The starting design is a 116-residue nanobody modelled against a Corynebacterium phosphohistidine phosphatase, or possibly one domain of it.

Target sequence: MTHRLVIMRHAKSSWKEPLPDHQRPLNKRGRRDGRAAGEWLAAHVGTVDRVLSSTSTRTRLTWERVEAGGGSAAQVTFHDALYGGSTEDFLRLLHTLPESVGTALVLAHWPGVEEAVRELAPRDDNPGWTGIDTKFPTSAIALLDVPGTWADLTPGGARLLDYVVPRG

Starting nanobody: QVQLVESGGGLVQPGGRLRLSCAASGFTVSNFNLQWYRQSPGTERELVAAIDGLEGEIDYGDSVKGRFTISRDNAKTTVYLEMNSLKPEDTATYYCSASSVFGIYWGRGTQVTVSS

Structure prediction before any mutation:
């Protein structure tokens, strides 16, 4: 059984209200971009079997905007380890997924999302690498192929399929 | 114990420039955000500029875009605000703010007065 891993950075957050970082919501641009990300996911990925999101307000609201754009998931769970998490933190969670999960999505923060893509997928001739090398901005999505099991996923064990930066 | 100390405020003529500094100390977490807010008497506090500590993103209030620039030093303990083309409506108390996972903290503020 082949697997797909989506790695997504949350949409643009707001500084309008002075709040603790964990509580910062999306700004107006972020709400539009989150919806645009949902449209892309619906068209190119379909229903995600499992979303693993950080616990922050901005990742929770990003997923709400993805849903507004037509994205969907069978299950969404929230994890403190993804708030500023490393590739190791991502892998610890991914290793727990049942092999029946065909598509998983990690919704988290920079720089961890970019580092995870670079560590998990060896660089090749996919044109998405030019985009990643330029910037991994808010709402960016990397789609990876995971040919092995979730339990055995290690650095180098995935392959970049696509990289997109949805904008609304 | 978190401390934020602003400096560099003062009186300046319209069209002038100022540089504000804010030194931050007492944080136990390395990835804190740094921001400038301002408030005039009788108004709500408004965002001037922010730097995200984790993600490095910069944002500005609409009224200052293109005129003000936020930056931080290499040690990430001092934030600066370069204010150019100052206008009378920029007159306010400018507050340095820092936010972590658990809280948001404030400096005492520094007065900027733009008057002919």
């Amino acid at each position: 059984m082949t697997h797909r891993l989506v790695i997504m950075r949350h949409a643009k957050s707001s500084w309008k209200e002075p709040l603790p970082d964990h509580q910062r919501p999306l700004n107006k641009r972020g709400r539009r971009d989150g919806r645009a990300a949902g449209e892309w996911l619906a068209a190119h990925v379909g229903t995600v079997d499992r979303v693993l999101s950080s616990t922050s307000t901005r990742t929770r609201l990003t997923w709400e905007r993805v849903e507004a754009g037509g994205g969907s998931a069978a299950q969404v769970t929230f994890h403190d380890a993804l708030y500023g998490g490393s590739t190791e933190d991502f892998l610890r969670l991914l290793h727990t997924l049942p092999e029946s999960v065909g598509t998983a999505l990690v919704l988290a923060h920079w720089p961890g999302v970019e580092e995870a893509v670079r560590e998990l997928a060896p660089r090749d001739d996919n044109p998405g690498w030019t985009g990643i090398d330029t910037k991994f901005p808010t709402s960016a999505i990397a789609l990876l192929d995971v040919p092995g099991t979730w339990a055995d996923l290690t650095p180098g064990g995935a392959r970049l399929l696509d990289y997109v930066v949805p904008r609304g | 114990q978190v401390q934020l100390v602003e400096s560099g405020g003062g009186l300046v003529q319209p069209g002038g420039r100022l540089r504000l500094s804010c030194a931050a100390s007492g944080f136990t977490v390395s990835n804190f955000n740094l921001q400038w807010y301002r408030q005039s008497p009788g108004t709500e506090r408004e965002l001037v500029a922010a730097i995200d500590g984790l993600e490095g993103e910069i944002d500005y209030g609409d009224s200052v875009k293109g005129r003000f620039t936020i930056s931080r030093d290499n040690a990430k303990t001092t934030v600066y605000l370069e204010m150019n083309s100052l206008k009378p409506e920029d007159t306010a108390t400018y507050y340095c703010s820092a936010s972590s996972v658990f809280g948001i903290y404030w400096g005492r503020g520094t007065q900027v007065t733009v008057s002919s």

Numbering is sequential along each chain, not by an antibody scheme. The nanobody surrounds the target's Trp15 with Asn33, Gln35, Leu47, Ala50, Asp52 and Asp59. Its acidic CDR2 meets the target's Arg9, Lys12, Arg24 and Arg58, while CDR3 lies along the target's Pro18 to Asp21 and reaches Tyr83. All structures and outcomes here are computed, not measured. Each mutant is compared with its parent, the best nanobody so far.

## Mutant 1

Ser99→Phe + Phe102→Asn + Gly103→Leu alters CDR3, where Ser99 grazes the target's Trp15 and Leu19 to Asp21, and the other two brush Pro20. The modelled interaction gets much weaker. Phe99 packs against the target's Pro18 and Leu19, while the binder's Ile104 trades Pro18 for Pro20, so the ring may be crowding its neighbour.

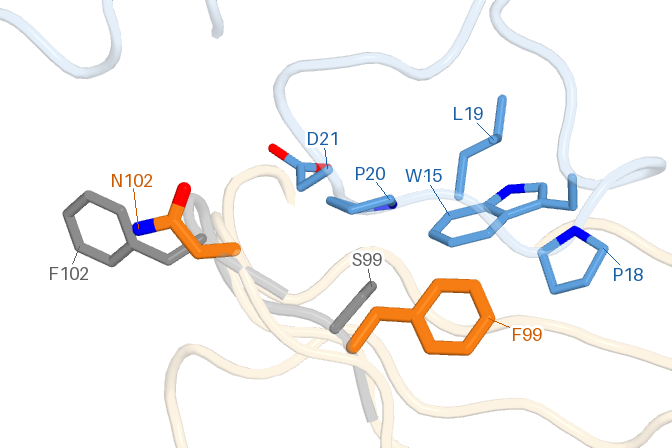
Ser99→Phe and Phe102→Asn near target Trp15 and Pro18 to Asp21, with old side chains gray, new ones orange and target residues blue. Each close-up shows one of several predicted models, with close polar atoms joined by dashes; a bond that most other predictions lack is treated as absent in the text.

## Mutant 2

Val101→Thr adds a hydroxyl to a CDR3 residue resting on the target's Tyr83. The modelled interaction strengthens, and this mutant becomes the parent. Thr101 keeps Tyr83, packs on the target's His22 and forms a backbone-to-backbone hydrogen bond with it. The binder's Phe102 also reaches His22, and Ile104 gains Pro20. A more polar side chain may let the loop settle closer.

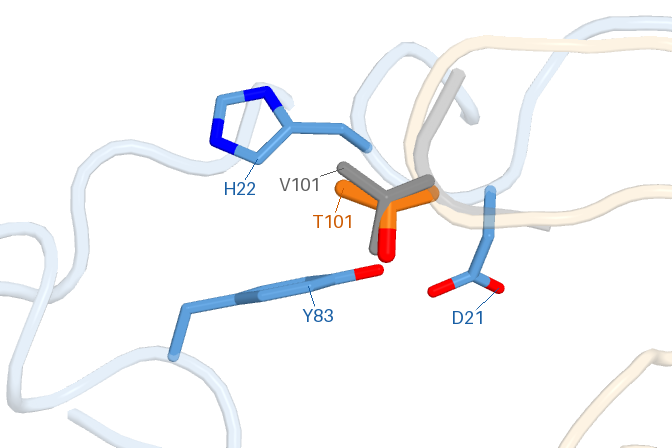
Val101→Thr beside target Asp21, His22 and Tyr83.

## Mutant 3

Glu57→Asp + Ile104→Leu shortens a CDR2 acid paired with the target's Arg9 and Lys12, and reshapes the side chain covering Pro18, Leu19 and Pro20. The result is a stronger modelled interaction, and both mutations are kept. Asp57 retains only Arg9, Leu104 covers the same patch, and the binder's Asp59 and Glu55 gain hydrogen bonds to Trp15 and the Trp110 backbone, respectively. Leucine may fit the nonpolar patch better, but neither mutation is tested alone.

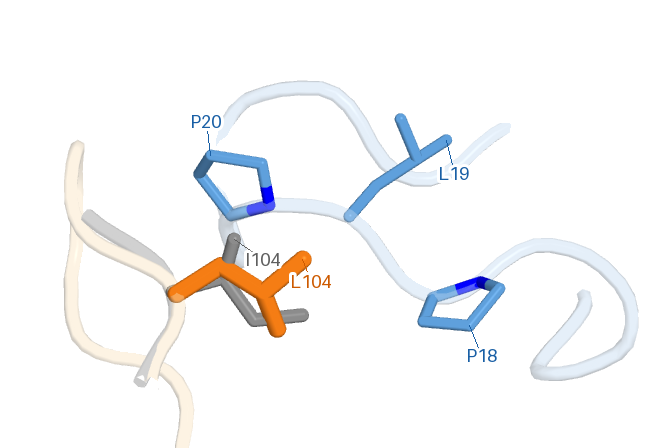
Ile104→Leu against target Pro18, Leu19 and Pro20.

## Mutant 4

Asp57→Gln + Gly103→Val changes a salt-bridge partner of the target's Arg9 and a glycine skimming Pro20. The modelled interaction weakens sharply. Gln57 only brushes Arg9 and Lys12, neighbouring CDR2 contacts disappear, and Val103 gains nothing. A neutral amide probably substitutes poorly for an acid beside these basic residues, although valine may share the cost.

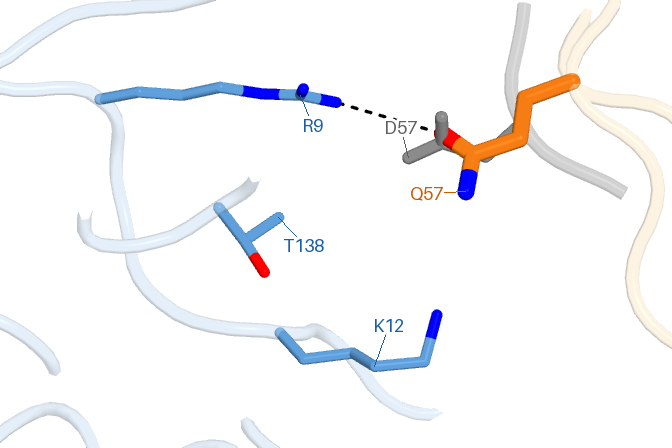
Asp57→Gln near target Arg9, Lys12 and Thr138.

## Mutant 5

Ala50→Ile + Asp59→Val replaces two CDR2 residues packed against the target's Trp15. In the parent, Asp59 also hydrogen-bonds to it and pairs with Lys12. The modelled interaction is far weaker, and no reliable binding arrangement emerges. Isoleucine may crowd the tryptophan, while valine cannot supply the aspartate's polar bonds.

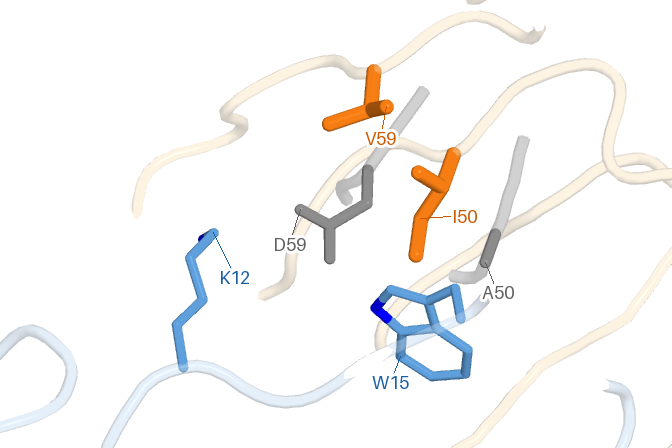
Ala50→Ile and Asp59→Val around target Lys12 and Trp15.

## Mutant 6

Gly103→Val now appears alone, at the edge of the target's Pro20. The modelled interaction gets weaker. Val103 still only grazes the proline, and the binder's Ser99 loses its packing there, despite small gains elsewhere. Branching next to the backbone may strain the loop. The larger loss in mutant 4 suggests that Gln57 carries its own cost.

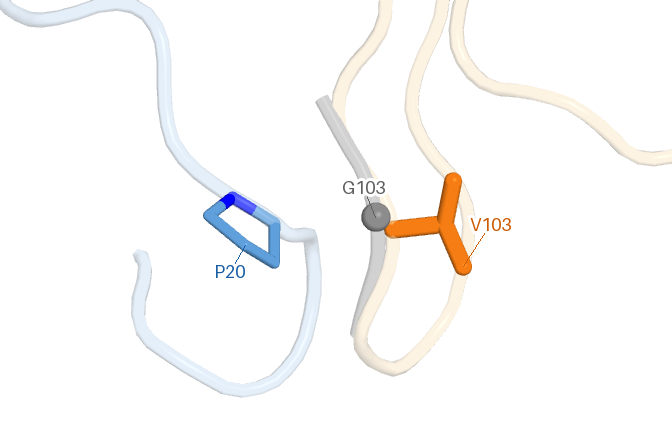
Gly103→Val beside target Pro20.

## Mutant 7

Asp59→Tyr puts a ring in place of the acid that engages the target's Lys12 and Trp15. This alone makes the modelled interaction much weaker, leaving the nanobody's placement uncertain. The site probably needs a compact carboxylate, which can bond to both residues, more than it needs aromatic surface.

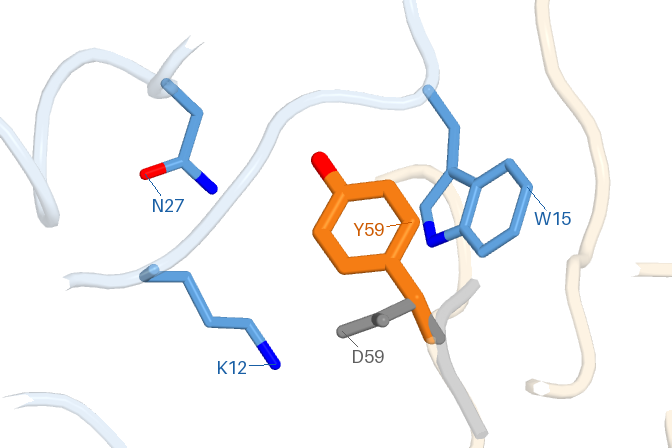
Asp59→Tyr, laid onto the parent's pose, near target Lys12, Trp15 and Asn27.

## Mutant 8

In Leu54→Gln + Ser100→Gly + Leu104→Arg, the old residues pack on the target's Tyr83, bond backbone to backbone with Asp21, and cover Pro18 to Pro20, respectively. A weaker modelled interaction follows. The nanobody shifts: Gln54 reaches the target's Arg9 and Trp110, and Arg104 keeps Pro18 and bonds to the Leu19 backbone. However, binder positions 33 and 100 lose their hydrogen bonds to Asp21, which may outweigh the gains.

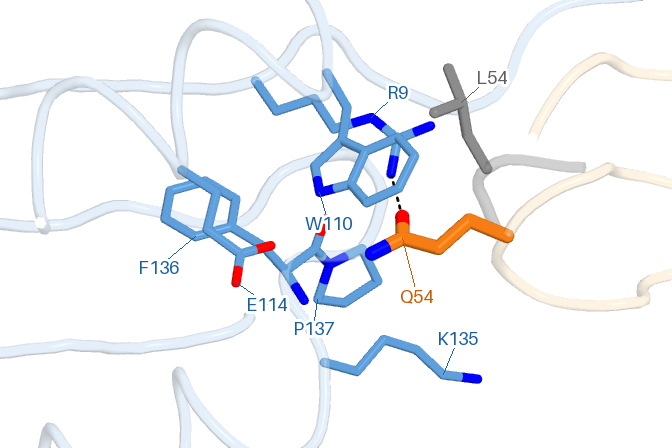
Leu54→Gln, with the parent laid onto the new pose, near target Arg9, Trp110 and Lys135 to Pro137.

## Mutant 9

Glu55→Thr + Asp57→Glu + Thr101→Glu spans two loops. Glu55 pairs with the target's Arg9 and Arg58 and hydrogen-bonds to His10, His109 and the Trp110 backbone. Asp57 pairs with Arg9, and Thr101 lies against Asp21, His22 and Tyr83. The modelled interaction grows stronger, and all three mutations pass to the new parent.

Thr55 simply packs on Trp110, Glu57 keeps Arg9, and Glu101 keeps His22 and Tyr83. The binder's Leu54 moves from Tyr83 to Pro111. The contacts do not explain the gain, but they suggest that Glu55's polar network is dispensable in this combination.

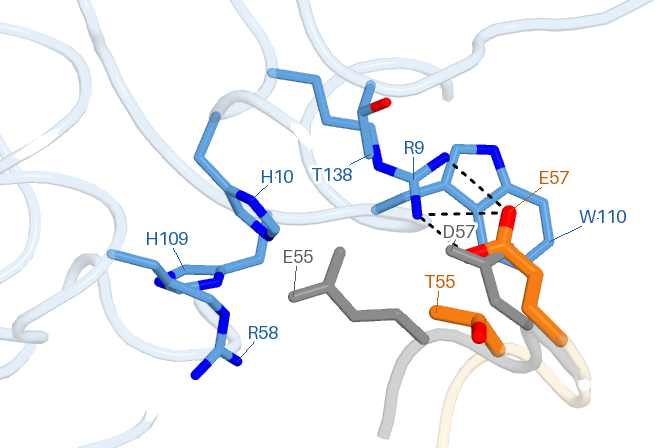
Glu55→Thr and Asp57→Glu near target Arg9, His10, Arg58, His109 and Trp110.

## Mutant 10

Asn33→Arg + Leu54→Arg + Asp59→Tyr replaces residues touching the target's Trp15 and Asp21, Pro111, and Lys12 and Trp15, respectively. Here the modelled interaction weakens. The nanobody docks differently, with Arg33 bonding to the target backbone at Glu17 and Leu19, Arg54 finding no stable partner, and Tyr59 lying on Pro20. Losing Asp59 probably contributes, as in mutant 7.

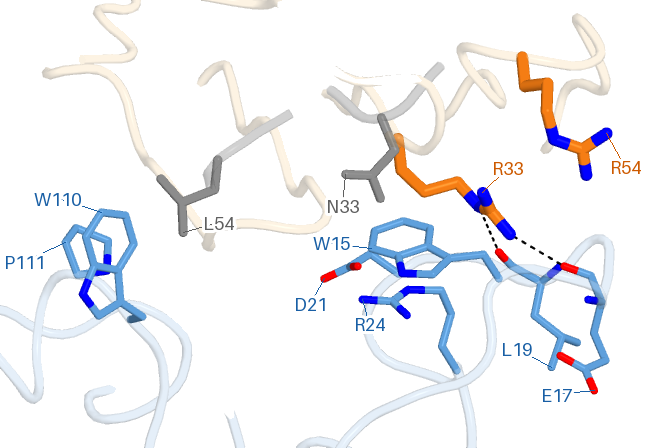
Asn33→Arg and Leu54→Arg with target Trp15, Glu17, Leu19, Asp21 and Pro111.

## Mutant 11

Gln35→Phe + Gly103→Ile enlarges a CDR1 residue lying against the target's Trp15 and the glycine near Pro20. The modelled interaction becomes much weaker. Both positions keep their partners, but the salt bridges from the binder's Asp52 to Arg24 and Glu57 to Arg9 vanish. The added bulk may push CDR2 out of position.

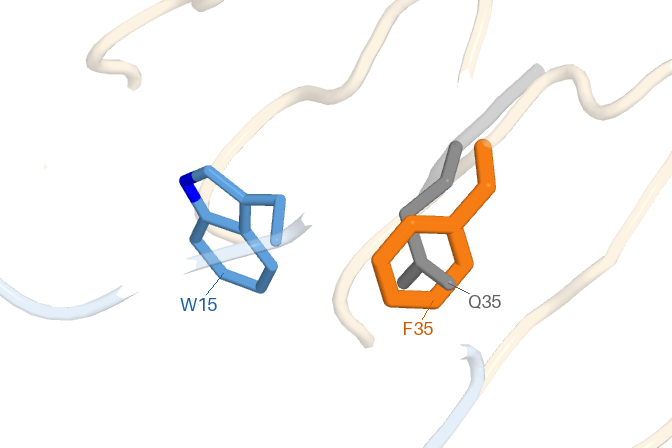
Gln35→Phe against target Trp15.

## Mutant 12

Gly103→Asn + Leu104→Gly changes the residue brushing the target's Pro20 and the leucine covering Pro18 to Pro20. This pair weakens the modelled interaction. Asn103 adds no packing and Gly104 has no lasting contact, so uncovering the nonpolar patch is a likely cause.

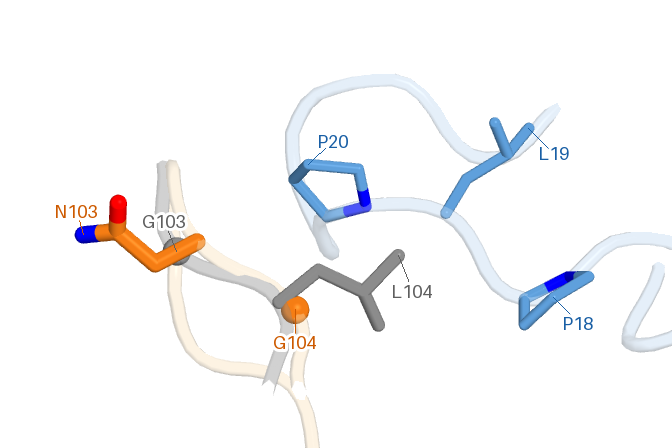
Gly103→Asn and Leu104→Gly beside target Pro18, Leu19 and Pro20.

## Mutant 13

Gln35→Arg + Asp59→Glu + Gly103→Phe alters two neighbours of the target's Trp15, one also paired with Lys12, and the glycine beside Pro20. The modelled interaction is greatly weakened. Arg35 bonds to the target's Leu19 backbone and Phe103 only skims Pro20. Glu59 still packs on Trp15 but loses its hydrogen bond and salt bridge, suggesting that length matters here as well as charge, though the mutation is not isolated.

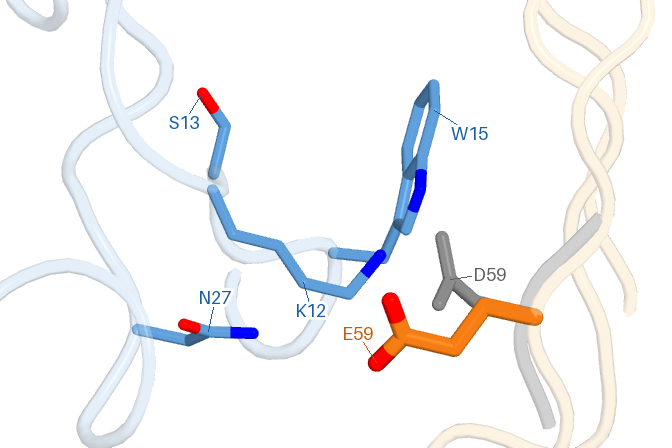
Asp59→Glu near target Lys12, Ser13, Trp15 and Asn27.

## Mutant 14

Gly103→Tyr + Leu104→Phe places rings where glycine grazes the target's Pro20 and leucine covers Pro18 to Pro20. The modelled interaction is essentially unchanged, and the parent stays. Tyr103 hardly meets the target, while Phe104 keeps Pro18 and Leu19 but loses Pro20. Position 103 can apparently hold a large residue in this combination, and an aromatic at 104 seems to preserve enough nonpolar packing.

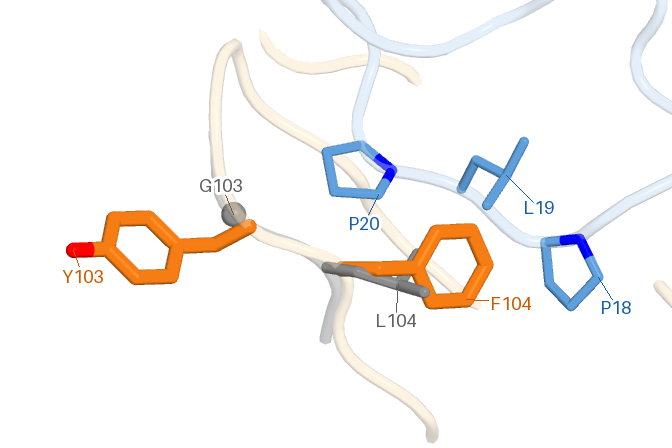
Gly103→Tyr and Leu104→Phe beside target Pro18, Leu19 and Pro20.

## Mutant 15

Ile51→Leu + Thr55→Arg + Leu104→Phe changes residues that graze the target's Trp15, pack on Trp110, and cover Pro18 to Pro20, respectively. The modelled interaction gets far weaker. Leu51 loses contact, and Arg55 packs on the target's Trp110 and Lys135 while approaching Arg9. The binder's Asp52 loses Arg24. Since Phe104 is tolerated in mutant 14, repulsion between the arginines is a plausible cause.

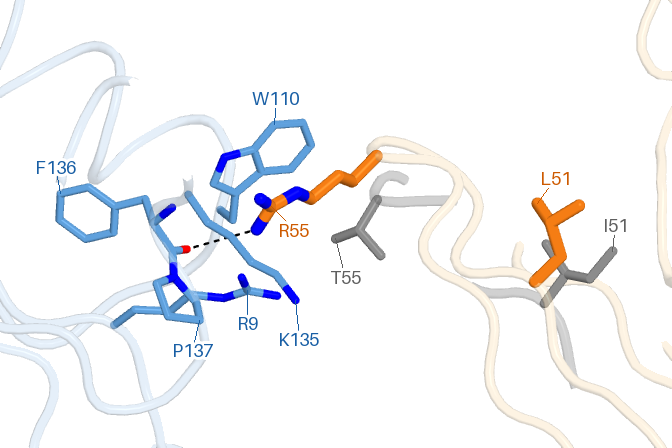
Ile51→Leu and Thr55→Arg with target Arg9, Trp110 and Lys135.

## Mutant 16

Ile51→Ala + Ser99→Gly trims two residues that lightly touch the target's Trp15, with Ser99 also skimming Leu19 to Asp21. The modelled interaction comes out weaker. Ala51 still grazes Trp15 and Gly99 loses contact. Such small contact changes explain little, and the original side chains may instead support the loops' shapes.

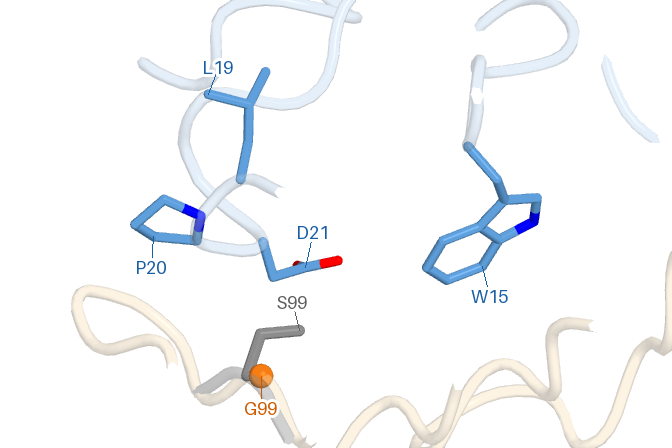
Ser99→Gly near target Trp15, Leu19, Pro20 and Asp21.

## Mutant 17

Gln35→Leu + Thr55→Trp + Ser100→Trp replaces partners of the target's Trp15, Trp110 and Asp21, respectively. The modelled interaction weakens greatly. Leu35 keeps Trp15 and Trp55 packs on Trp110 and Lys135, but Trp100 loses the backbone bond to Asp21. The binder's Asp52 also loses Arg24, and Asp59 its hydrogen bond to Trp15. The large rings probably disturb the fit these bonds require.

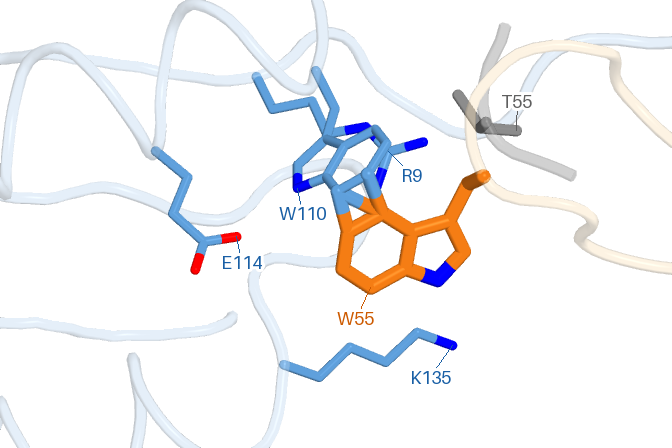
Thr55→Trp near target Arg9, Trp110, Glu114 and Lys135.

## What the predictions favor

The best design is mutant 9, with a confidently predicted interface and a much stronger modelled interaction than the start. Its net changes are Glu55→Thr + Val101→Glu + Ile104→Leu, position 57 having returned to glutamate.

Final nanobody: QVQLVESGGGLVQPGGRLRLSCAASGFTVSNFNLQWYRQSPGTERELVAAIDGLTGEIDYGDSVKGRFTISRDNAKTTVYLEMNSLKPEDTATYYCSASSEFGLYWGRGTQVTVSS

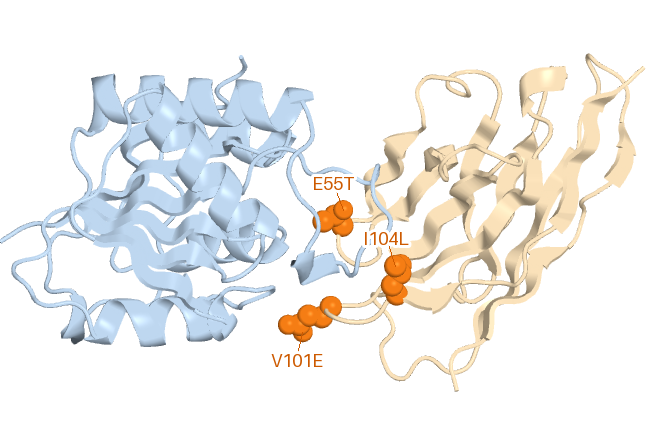
The final complex, with the target pale blue, the binder pale orange and side chains that differ from the start as orange spheres.

The predictions favor a close enclosure of the target's Trp15 by the binder's Asn33, Gln35, Leu47, Ala50 and Asp59, with Tyr37 bonding to its backbone. Asp59, which also pairs with the target's Lys12, has the most direct support, as every mutant replacing it fares worse. CDR2 is best kept acidic at 52 and 57, facing the target's Arg24 and Arg9, while a small neutral threonine serves at 55 against Trp110.

In CDR3, the predictions favor serine at 99 and 100, the latter bonding through its backbone to the target's Asp21. They also favor threonine or glutamate at 101 against His22 and Tyr83, and a nonpolar residue such as leucine at 104, joining the binder's Trp106 over the target's proline-rich patch. Position 103 gains nothing from the side chains tried, and valine there is costly. Other changes to avoid, inferred mostly from combined mutations, are bulk around the target's Trp15, positive charge near its Arg9, and large rings that disturb the existing hydrogen bonds and salt bridges.